The target is a DUF4279 domain-containing protein from Alphaproteobacteria.

Target sequence: MSNIVPFGGRKQDGADSEGETQRRFELQLFIKHPSTDPAEITAAVGLEPKIQSRVGDARKTPKGAPLPGVYPDTSWRYSERHHVEKQWFASRVEELVDRLLPHKAFLLSLRESGGRTWIIVEFLGDGYFGDEIPLRTLAKLVELGLDFGIEVFAVPQN

Starting minibinder sequence: MKREDLYLKIHELLKDSYSDDEILDIFFEFADTMGAGNPISSDDIDEEEMDLIIKVVKEYYLQ

Predicted starting complex, target first:
């Protein structure tokens, strides 16, 4: 498989000993909920969030400086960074979803109490982003009540 | 204004000082921490909130 260099990615390229720009994606479990404490999510699913906030808490910058207002809901985001080697993203999605299967009842309870839950894949670049999500993985997403989301971040030109 | 607009503004602000990967990481850090919308939502970010986010990004990364 050839590596494809995004046109706008020249400020940082993958010009290491392999000589090719690496494509990457973020794979995330993202949860929004009107009332749940994010610590309960961490305890229940056993994944450490990259970013979290609790509904009603004072808003803060990433380094903790105060901001006006409060968070209107709980936000909890676990993230894994991956580079393309053999497959793009589908096997990584299935691996994460398989880790979540034992927590089905908890995840469904979040949706039943007004929450929203996603598996999200976020791509950097404007090259080819293709893979196949097999029916078995789609069935597990449905079983766990997980929406599937995609974001593509093309590097702006000029 | 939308989540995409925030990304484009942060990218324009930082493109001469940081790599594309670094800018994306900064965008995620600020967008998600400061509550700037759902990643796949059509929710708007009002102009005052956008200005606040950009101000803090400048303070943290362009001093």
């Amino acid at each position: 498989m050839s590596n494809i260099v995004p046109f706008g990615g020249r400020k940082q390229d993958g010009a290491d000993s392999e000589g090719e720009t690496q494509r990457r994606f973020e794979l995330q479990l993202f949860i929004k909920h009107p009332s749940t404490d994010p610590a309960e999510i961490t305890a229940a699913v056993g994944l450490e969030p990259k970013i979290q906030s609790r509904v009603g808490d004072a808003r803060k910058t990433p380094k903790g400086a105060p901001l006006p207002g409060v968070y209107p809901d709980t936000s909890w985001r676990y993230s894994e960074r991956h580079h393309v080697e053999k497959q793009w993203f589908a096997s990584r999605v299935e691996e994460l979803v398989d880790r979540l299967l034992p927590h089905k009842a908890f995840l469904l309870s979040l949706r039943e109490s007004g929450g929203r839950t996603w598996i999200i894949v976020e791509f950097l670049g404007d090259g080819y982003f293709g893979d196949e999500i097999p029916l078995r993985t789609l069935a597990k997403l449905v079983e766990l009540g997980l929406d599937f989301g995609i974001e593509v971040f093309a590097v702006p030109q000029n | 204004m939308k989540r995409e607009d925030l990304y484009l503004k942060i990218h324009e602000l930082l493109k001469d000082s940081y790599s594309d990967d670094e800018i994306l990481d900064i965008f995620f850090e600020f967008a998600d921490t400061m509550g700037a919308g759902n990643p796949i939502s059509s929710d708007d970010i009002d102009e005052e909130e956008m200005d606040l986010i950009i101000k803090v990004v400048k303070e943290y990364y362009l001093q």

All structures and outcomes described here are computational predictions, evaluated at the binding interface rather than measured.

## Design 1: position 21

Binder Asp21, in helix 2, lies against target Arg24 and forms a salt bridge with it. Substituting Asn improves predicted target engagement relative to the starting sequence. The amide stays against Arg24, making side-chain and backbone hydrogen bonds, and binder Tyr7 gains a hydrogen bond to the backbone of target Ala154. These bonds may outweigh the lost charge pair. This design becomes the reference, the best so far, on which further substitutions are made.

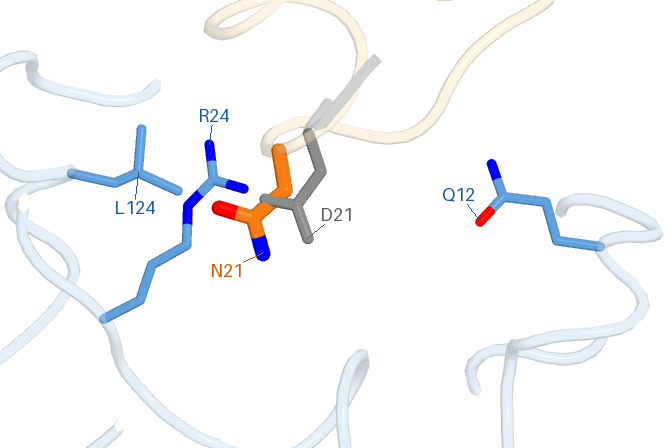
Asp21 to Asn near target Gln12, Arg24 and Leu124, with the old side chain gray, the new one orange and target residues blue. Here and below, any dashes link polar atoms that lie close in one sampled model; the text follows the consensus of the predictions, so the two can differ.

## Design 2: position 25

Binder Asp25, a helical turn further on, forms salt bridges with target Arg24 and Arg81, close to Glu26. Should the binder carry Asp25 to Glu, its predicted affinity falls, so the reference stands. Glu25 pairs only with Arg81, and binder Asn21 loses part of its hold on Arg24. The shorter acid probably fits better between the arginines.

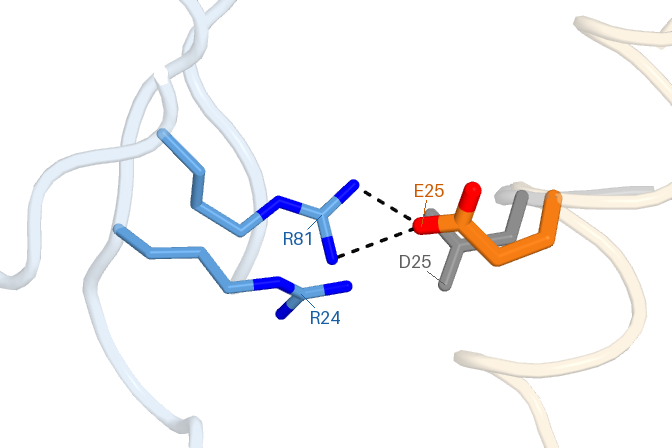
Asp25 to Glu beside target Arg24 and Arg81.

## Design 3: positions 33 and 40

Thr33 to Ala is combined with Ile40 to Phe. Binder Thr33, in helix 2, meets target Pro62 and Tyr71, while the loop residue Ile40 meets target Trp118, Gly149 and Glu151. The pair is a predicted improvement and enters the reference.

Ala33 adds contact with target Thr61, and Phe40 exchanges Glu151 for target Ile120. Binder Glu29 and Tyr61 also gain polar bonds to target Lys63, as does binder Gly37 to target Arg77. A small residue may suit the target loop, and a ring the hydrophobic strand surface, but neither substitution can be credited alone.

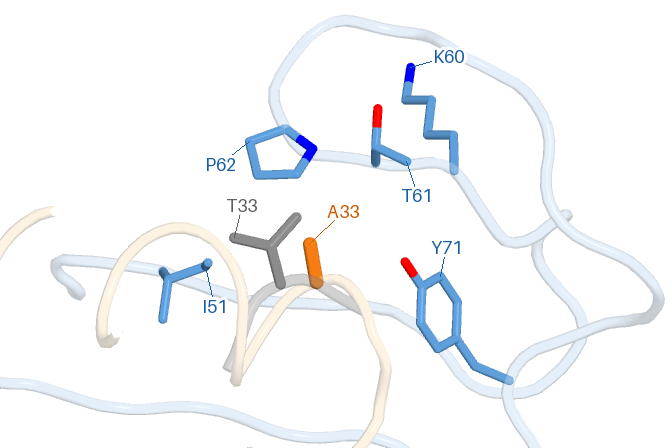
Thr33 to Ala among target Ile51, Thr61, Pro62 and Tyr71.

## Design 4: position 19

Ser19 to Val alters a binder loop residue that only grazes target Glu20. The prediction is that binding stays about the same, and Ser19 is retained. Valine is similarly peripheral, which probably leaves its nonpolar surface little to contribute.

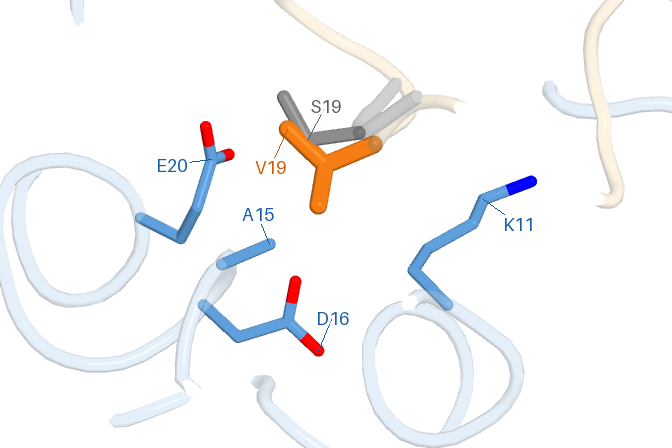
Ser19 to Val near target Lys11, Ala15, Asp16 and Glu20.

## Design 5: position 39

Pro39 to Phe replaces a binder loop residue resting on target Ile120 and Glu151. Modelled engagement is reduced relative to the reference, which keeps proline. Phe39 reaches target Phe30, Trp118 and Ile120, but binder Gly37 loses its backbone hydrogen bond with target Arg77. Proline's restraint on the loop may matter more than added aromatic contact.

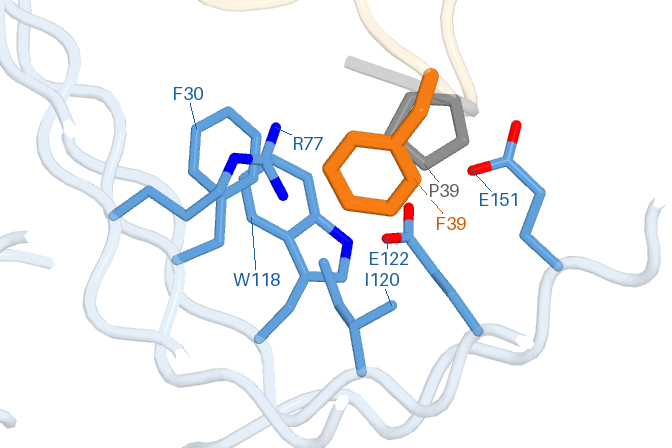
Pro39 to Phe with target Phe30, Arg77, Trp118, Ile120 and Glu151.

## Design 6: position 36

Ala36, in the same binder loop, has no persistent contact with the target. With Ala36 to Leu, computed affinity rises, and the substitution joins the reference. Leucine finds no lasting partner either, and binder Leu52 leaves target Leu67, so the contacts do not explain the gain.

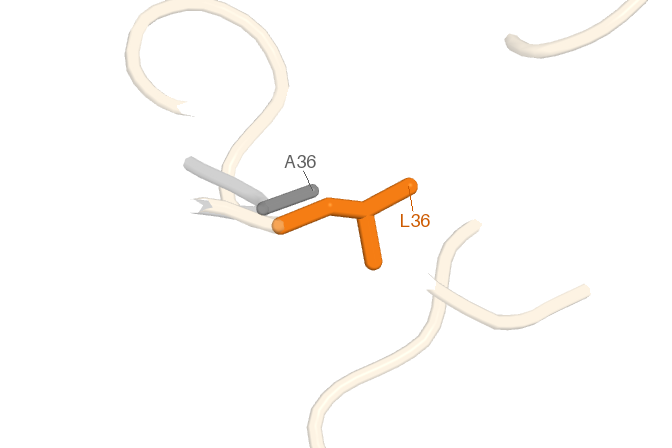
Ala36 to Leu, with no target residue near enough to be drawn.

## Design 7: positions 3 and 30

Arg3 to Phe accompanies Phe30 to Val. Binder Arg3, in helix 1, forms salt bridges with target Glu122 and Glu151 near Arg77, and binder Phe30 lies against target Pro62 and Lys63. Together the substitutions are a large predicted impairment, and neither is kept. The binder shifts on the target, with Phe3 touching target Phe153 and Val30 retaining only Pro62. Lost charge pairing is a likely cause, although this design cannot separate the two changes.

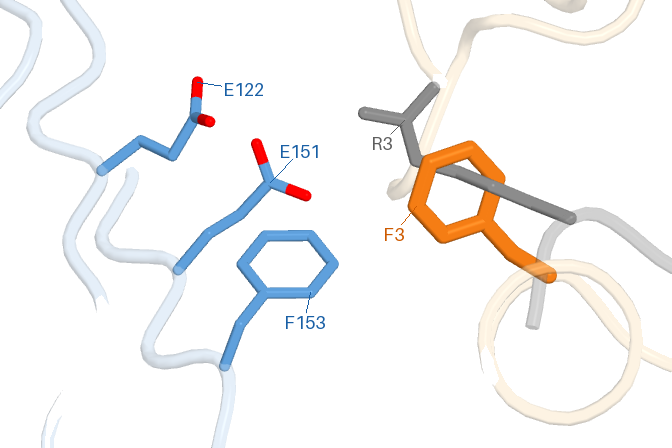
Arg3 to Phe beside target Glu122, Glu151 and Phe153.

## Design 8: position 21

Asn21 to Ser shortens the binder side chain that both rests on and hydrogen bonds with target Arg24. The prediction is weaker binding, so Asn21 stays. Serine preserves the hydrogen bonds but not the packing, and the bond from binder Tyr7 to target Ala154 disappears. The position appears to need asparagine's size as well as its polarity.

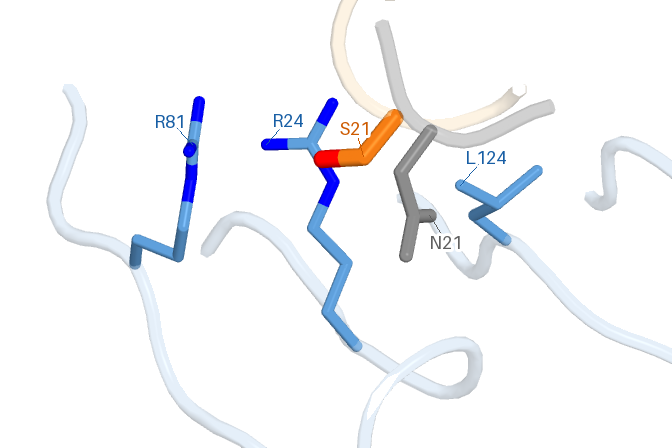
Asn21 to Ser near target Arg24, Arg81 and Leu124.

## Design 9: positions 14 and 31

Leu14 to Ala, in helix 1, and Ala31 to Lys, in helix 2, change binder residues without stable target contacts. Predicted engagement drops far below the reference, and both are discarded. Lys31 forms salt bridges with target Glu122 and Glu151, while binder Arg3 loses Glu122. The lysine may compete for acids that are already paired, and removing Leu14 may separately loosen the binder's own fold.

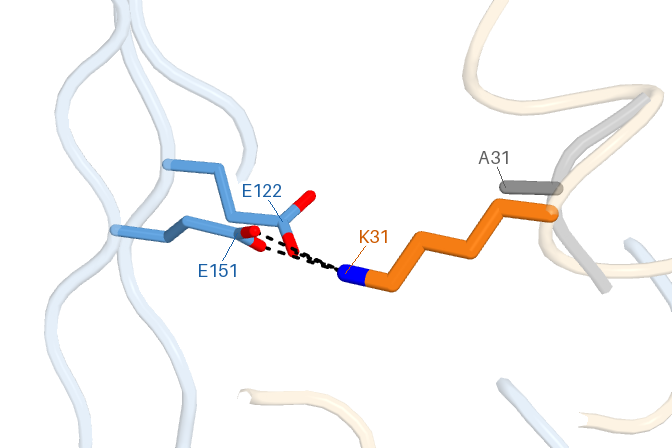
Ala31 to Lys beside target Glu122 and Glu151.

## Design 10: position 53

Binder Ile53, in helix 3, sits against target Thr61. If it becomes Phe, expected affinity falls, and the reference is unchanged. The ring finds no steady partner and the binder repositions, bringing its Leu52 onto target Leu67 and Pro68 but parting its Arg3 from target Glu122. Phenylalanine may be too bulky for the original arrangement.

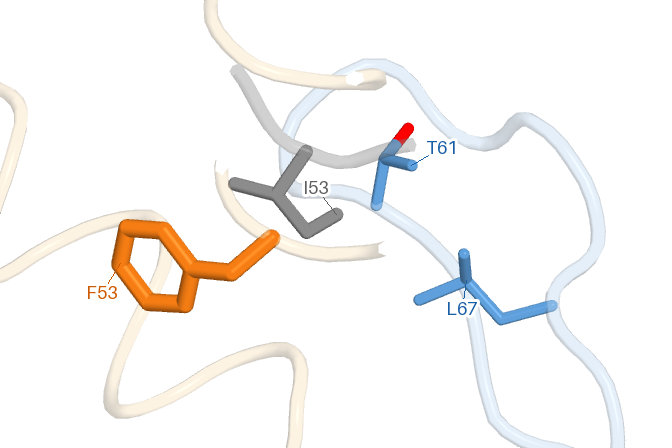
Ile53 to Phe near target Thr61 and Leu67.

## Design 11: position 11

His11 to Tyr changes a helix 1 residue that touches target Pro156. The substitution is predicted to be roughly neutral and is not adopted. Tyrosine keeps Pro156 and adds target Val155, suggesting that either ring covers this patch adequately.

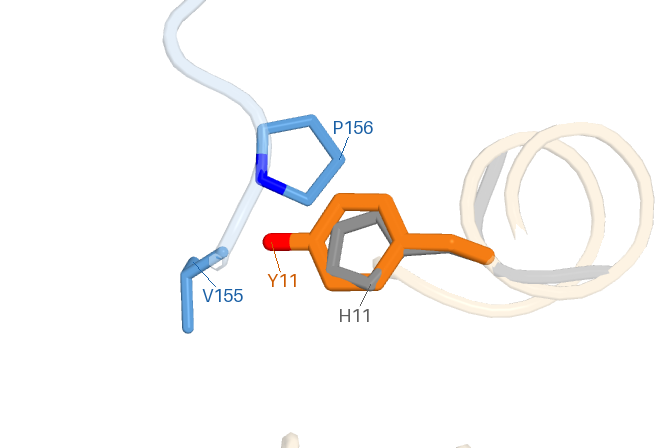
His11 to Tyr beside target Val155 and Pro156.

## Design 12: position 33

Ala33 to Gln enlarges the binder residue lying against target Thr61 and Pro62. The computed result is reduced binding, and alanine remains. Glutamine keeps those contacts, reaches target Ile51 and hydrogen bonds with target Tyr71, so contacts alone do not account for the decline. Confining and desolvating a long polar side chain may cost more than these interactions return.

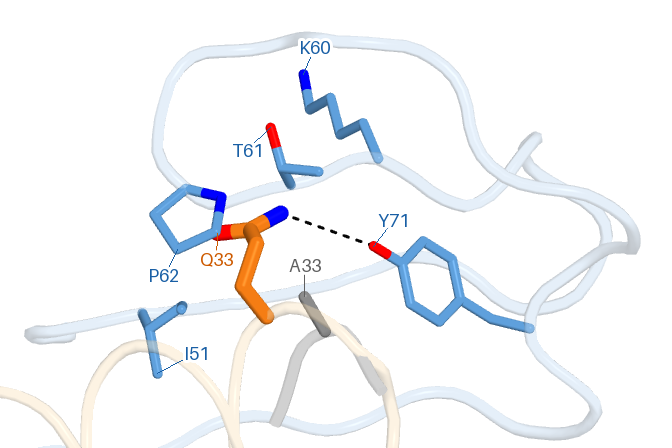
Ala33 to Gln among target Ile51, Thr61, Pro62 and Tyr71.

## Design 13: positions 21 and 34

Asn21 to Ser is now paired with Met34 to Gln. Binder Asn21 engages target Arg24, and Met34, at the end of helix 2, contacts target Leu67. Modelled engagement is greatly reduced relative to the reference, and the pair is set aside. Ser21 keeps only a hydrogen bond to Arg24, while Gln34 merely skims Leu67 and the target loop from Arg59 to Pro62. Because serine alone is less damaging, methionine's nonpolar contact probably matters too.

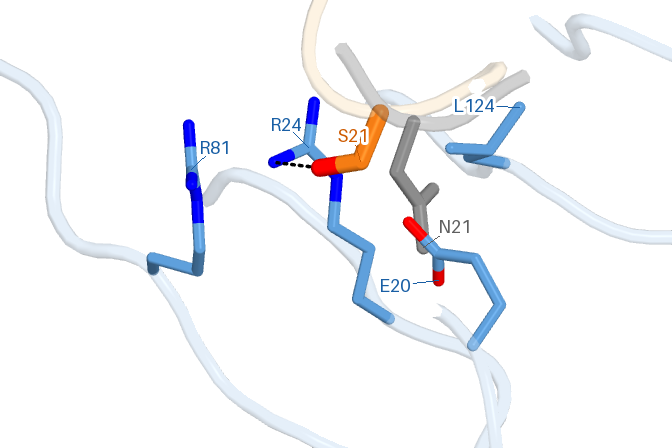
Asn21 to Ser with target Glu20, Arg24, Arg81 and Leu124.

## Design 14: positions 27 and 37

Binder Phe27 rests on target Phe153, and binder Gly37 makes a backbone hydrogen bond with target Arg77. Should the binder carry Phe27 to Val and Gly37 to Trp, its predicted affinity falls steeply, so neither is retained. The binder moves, Val27 loses hold of the target, and Trp37 turns to target Phe30 and Lys32. Lost aromatic packing, a distorted loop or both could be responsible.

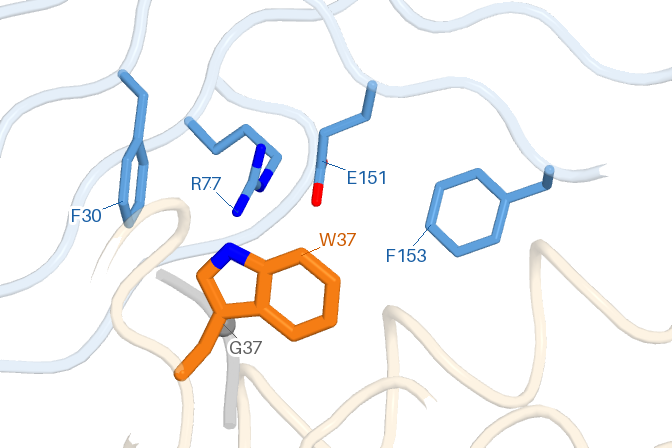
Gly37 to Trp near target Phe30, Arg77, Glu151 and Phe153.

## Design 15: position 40

Phe40 to Arg replaces the binder ring that covers target Trp118, Ile120, Gly149 and Ile150. This is a predicted impairment, and Phe40 stays. Arginine makes no lasting contact, and the distant salt bridge between binder Asp25 and target Arg24 is lost. A charged group is probably a poor match for this hydrophobic patch.

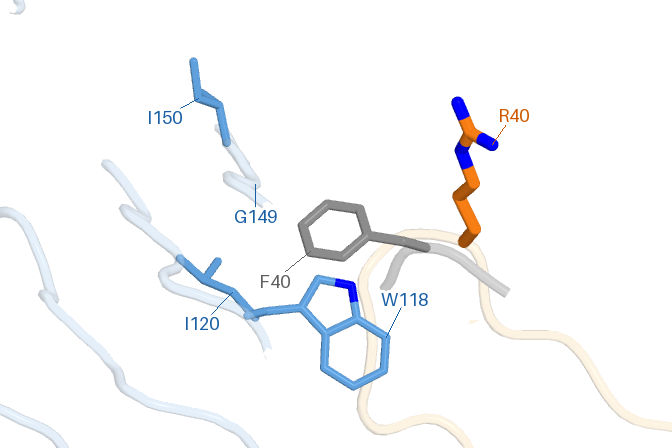
Phe40 to Arg with target Trp118, Ile120, Gly149 and Ile150.

## Design 16: position 3

Arg3 to Phe, made alone, removes the binder's partner for target Glu122 and Glu151. The prediction is much weaker binding, and the reference keeps arginine. Phe3 again settles on target Phe153, which apparently cannot compensate for the salt bridges. This substitution therefore suffices for a large loss without the change to binder Phe30 made in design 7.

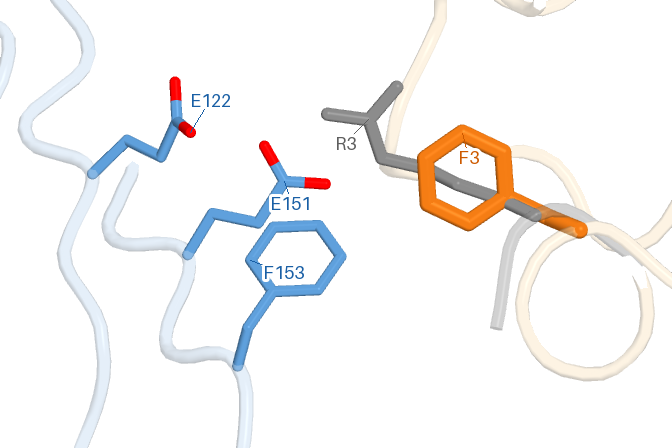
Arg3 to Phe near target Glu122, Glu151 and Phe153.

## Design 17: positions 11 and 55

His11 to Tyr returns alongside Lys55 to Glu. Binder His11 touches target Pro156, whereas Lys55, in helix 3, has no regular target partner. Predicted engagement is comparable to the reference, which is retained. Tyr11 again adds target Val155, and Glu55 stays out of the interface, presumably why the charge reversal is tolerated.

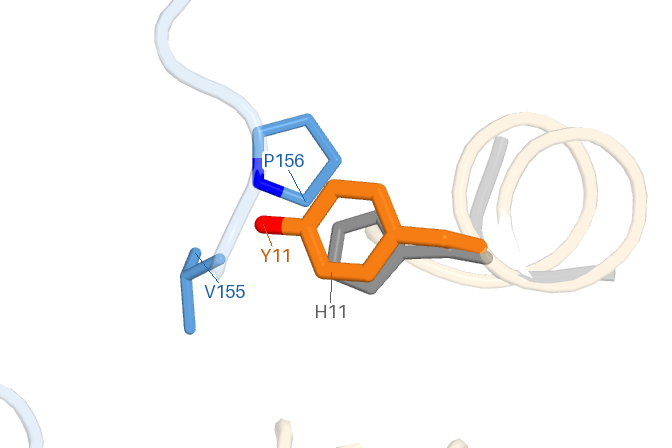
His11 to Tyr with target Val155 and Pro156.

## Design 18: positions 24 and 40

Binder Leu24, in helix 2, contacts target Phe153, and binder Phe40 covers the patch around target Trp118 and Ile120. With Leu24 to Ala and Phe40 to Gln, expected affinity falls sharply, and both are rejected. Ala24 only brushes target Leu124, and Gln40 has no stable contact. Removing nonpolar packing at both sites is the likely cause, though their shares are unresolved.

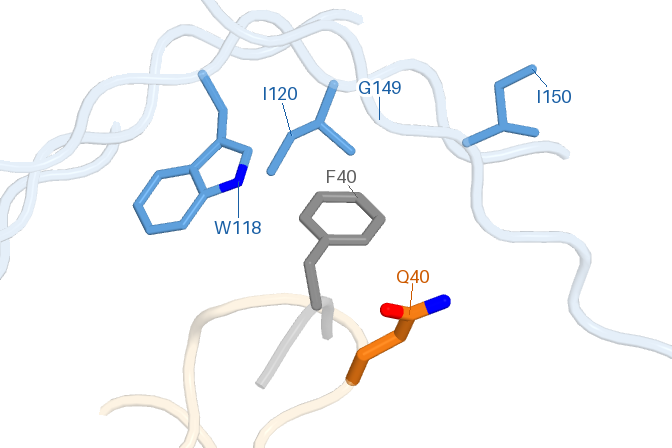
Phe40 to Gln with target Trp118, Ile120, Gly149 and Ile150.

## What the predictions favor

The best overall is design 6, which carries Asp21 to Asn, Thr33 to Ala, Ala36 to Leu and Ile40 to Phe. It is predicted to bind far better than the starting sequence, and its interface is modelled with confidence.

Final minibinder sequence: MKREDLYLKIHELLKDSYSDNEILDIFFEFADAMGLGNPFSSDDIDEEEMDLIIKVVKEYYLQ

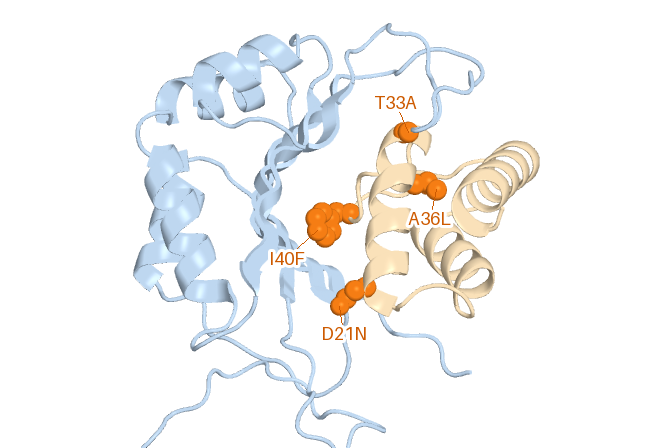
The final complex, with the target pale blue, the binder pale orange and side chains that differ from the start as orange spheres.

On the target's strands, the predictions favor closely matched polar partners: binder Arg3 for target Glu122 and Glu151, the short acid Asp25 for target Arg24 and Arg81, and Asn21, rather than Asp or Ser, for Arg24. The hydrophobic patch at target Trp118 and Ile120 favors a large nonpolar residue such as binder Phe40, with Pro39 beside it. Binder Tyr7, Leu24, Phe27 and Phe28 surround target Phe153 and appear worth keeping, although none is tested alone.

Against the target loop at Thr61, Pro62 and Leu67, the favored binder residues are a small Ala33, a nonpolar Met34 and an aliphatic Ile53. Leu36 is favored for reasons the contacts do not reveal, while binder positions 11, 19 and 55 tolerate the changes tried. The predictions disfavor removing the charge at binder position 3, placing polar groups on the hydrophobic patches and enlarging positions 33, 39 or 53, even where a larger side chain brings new contacts.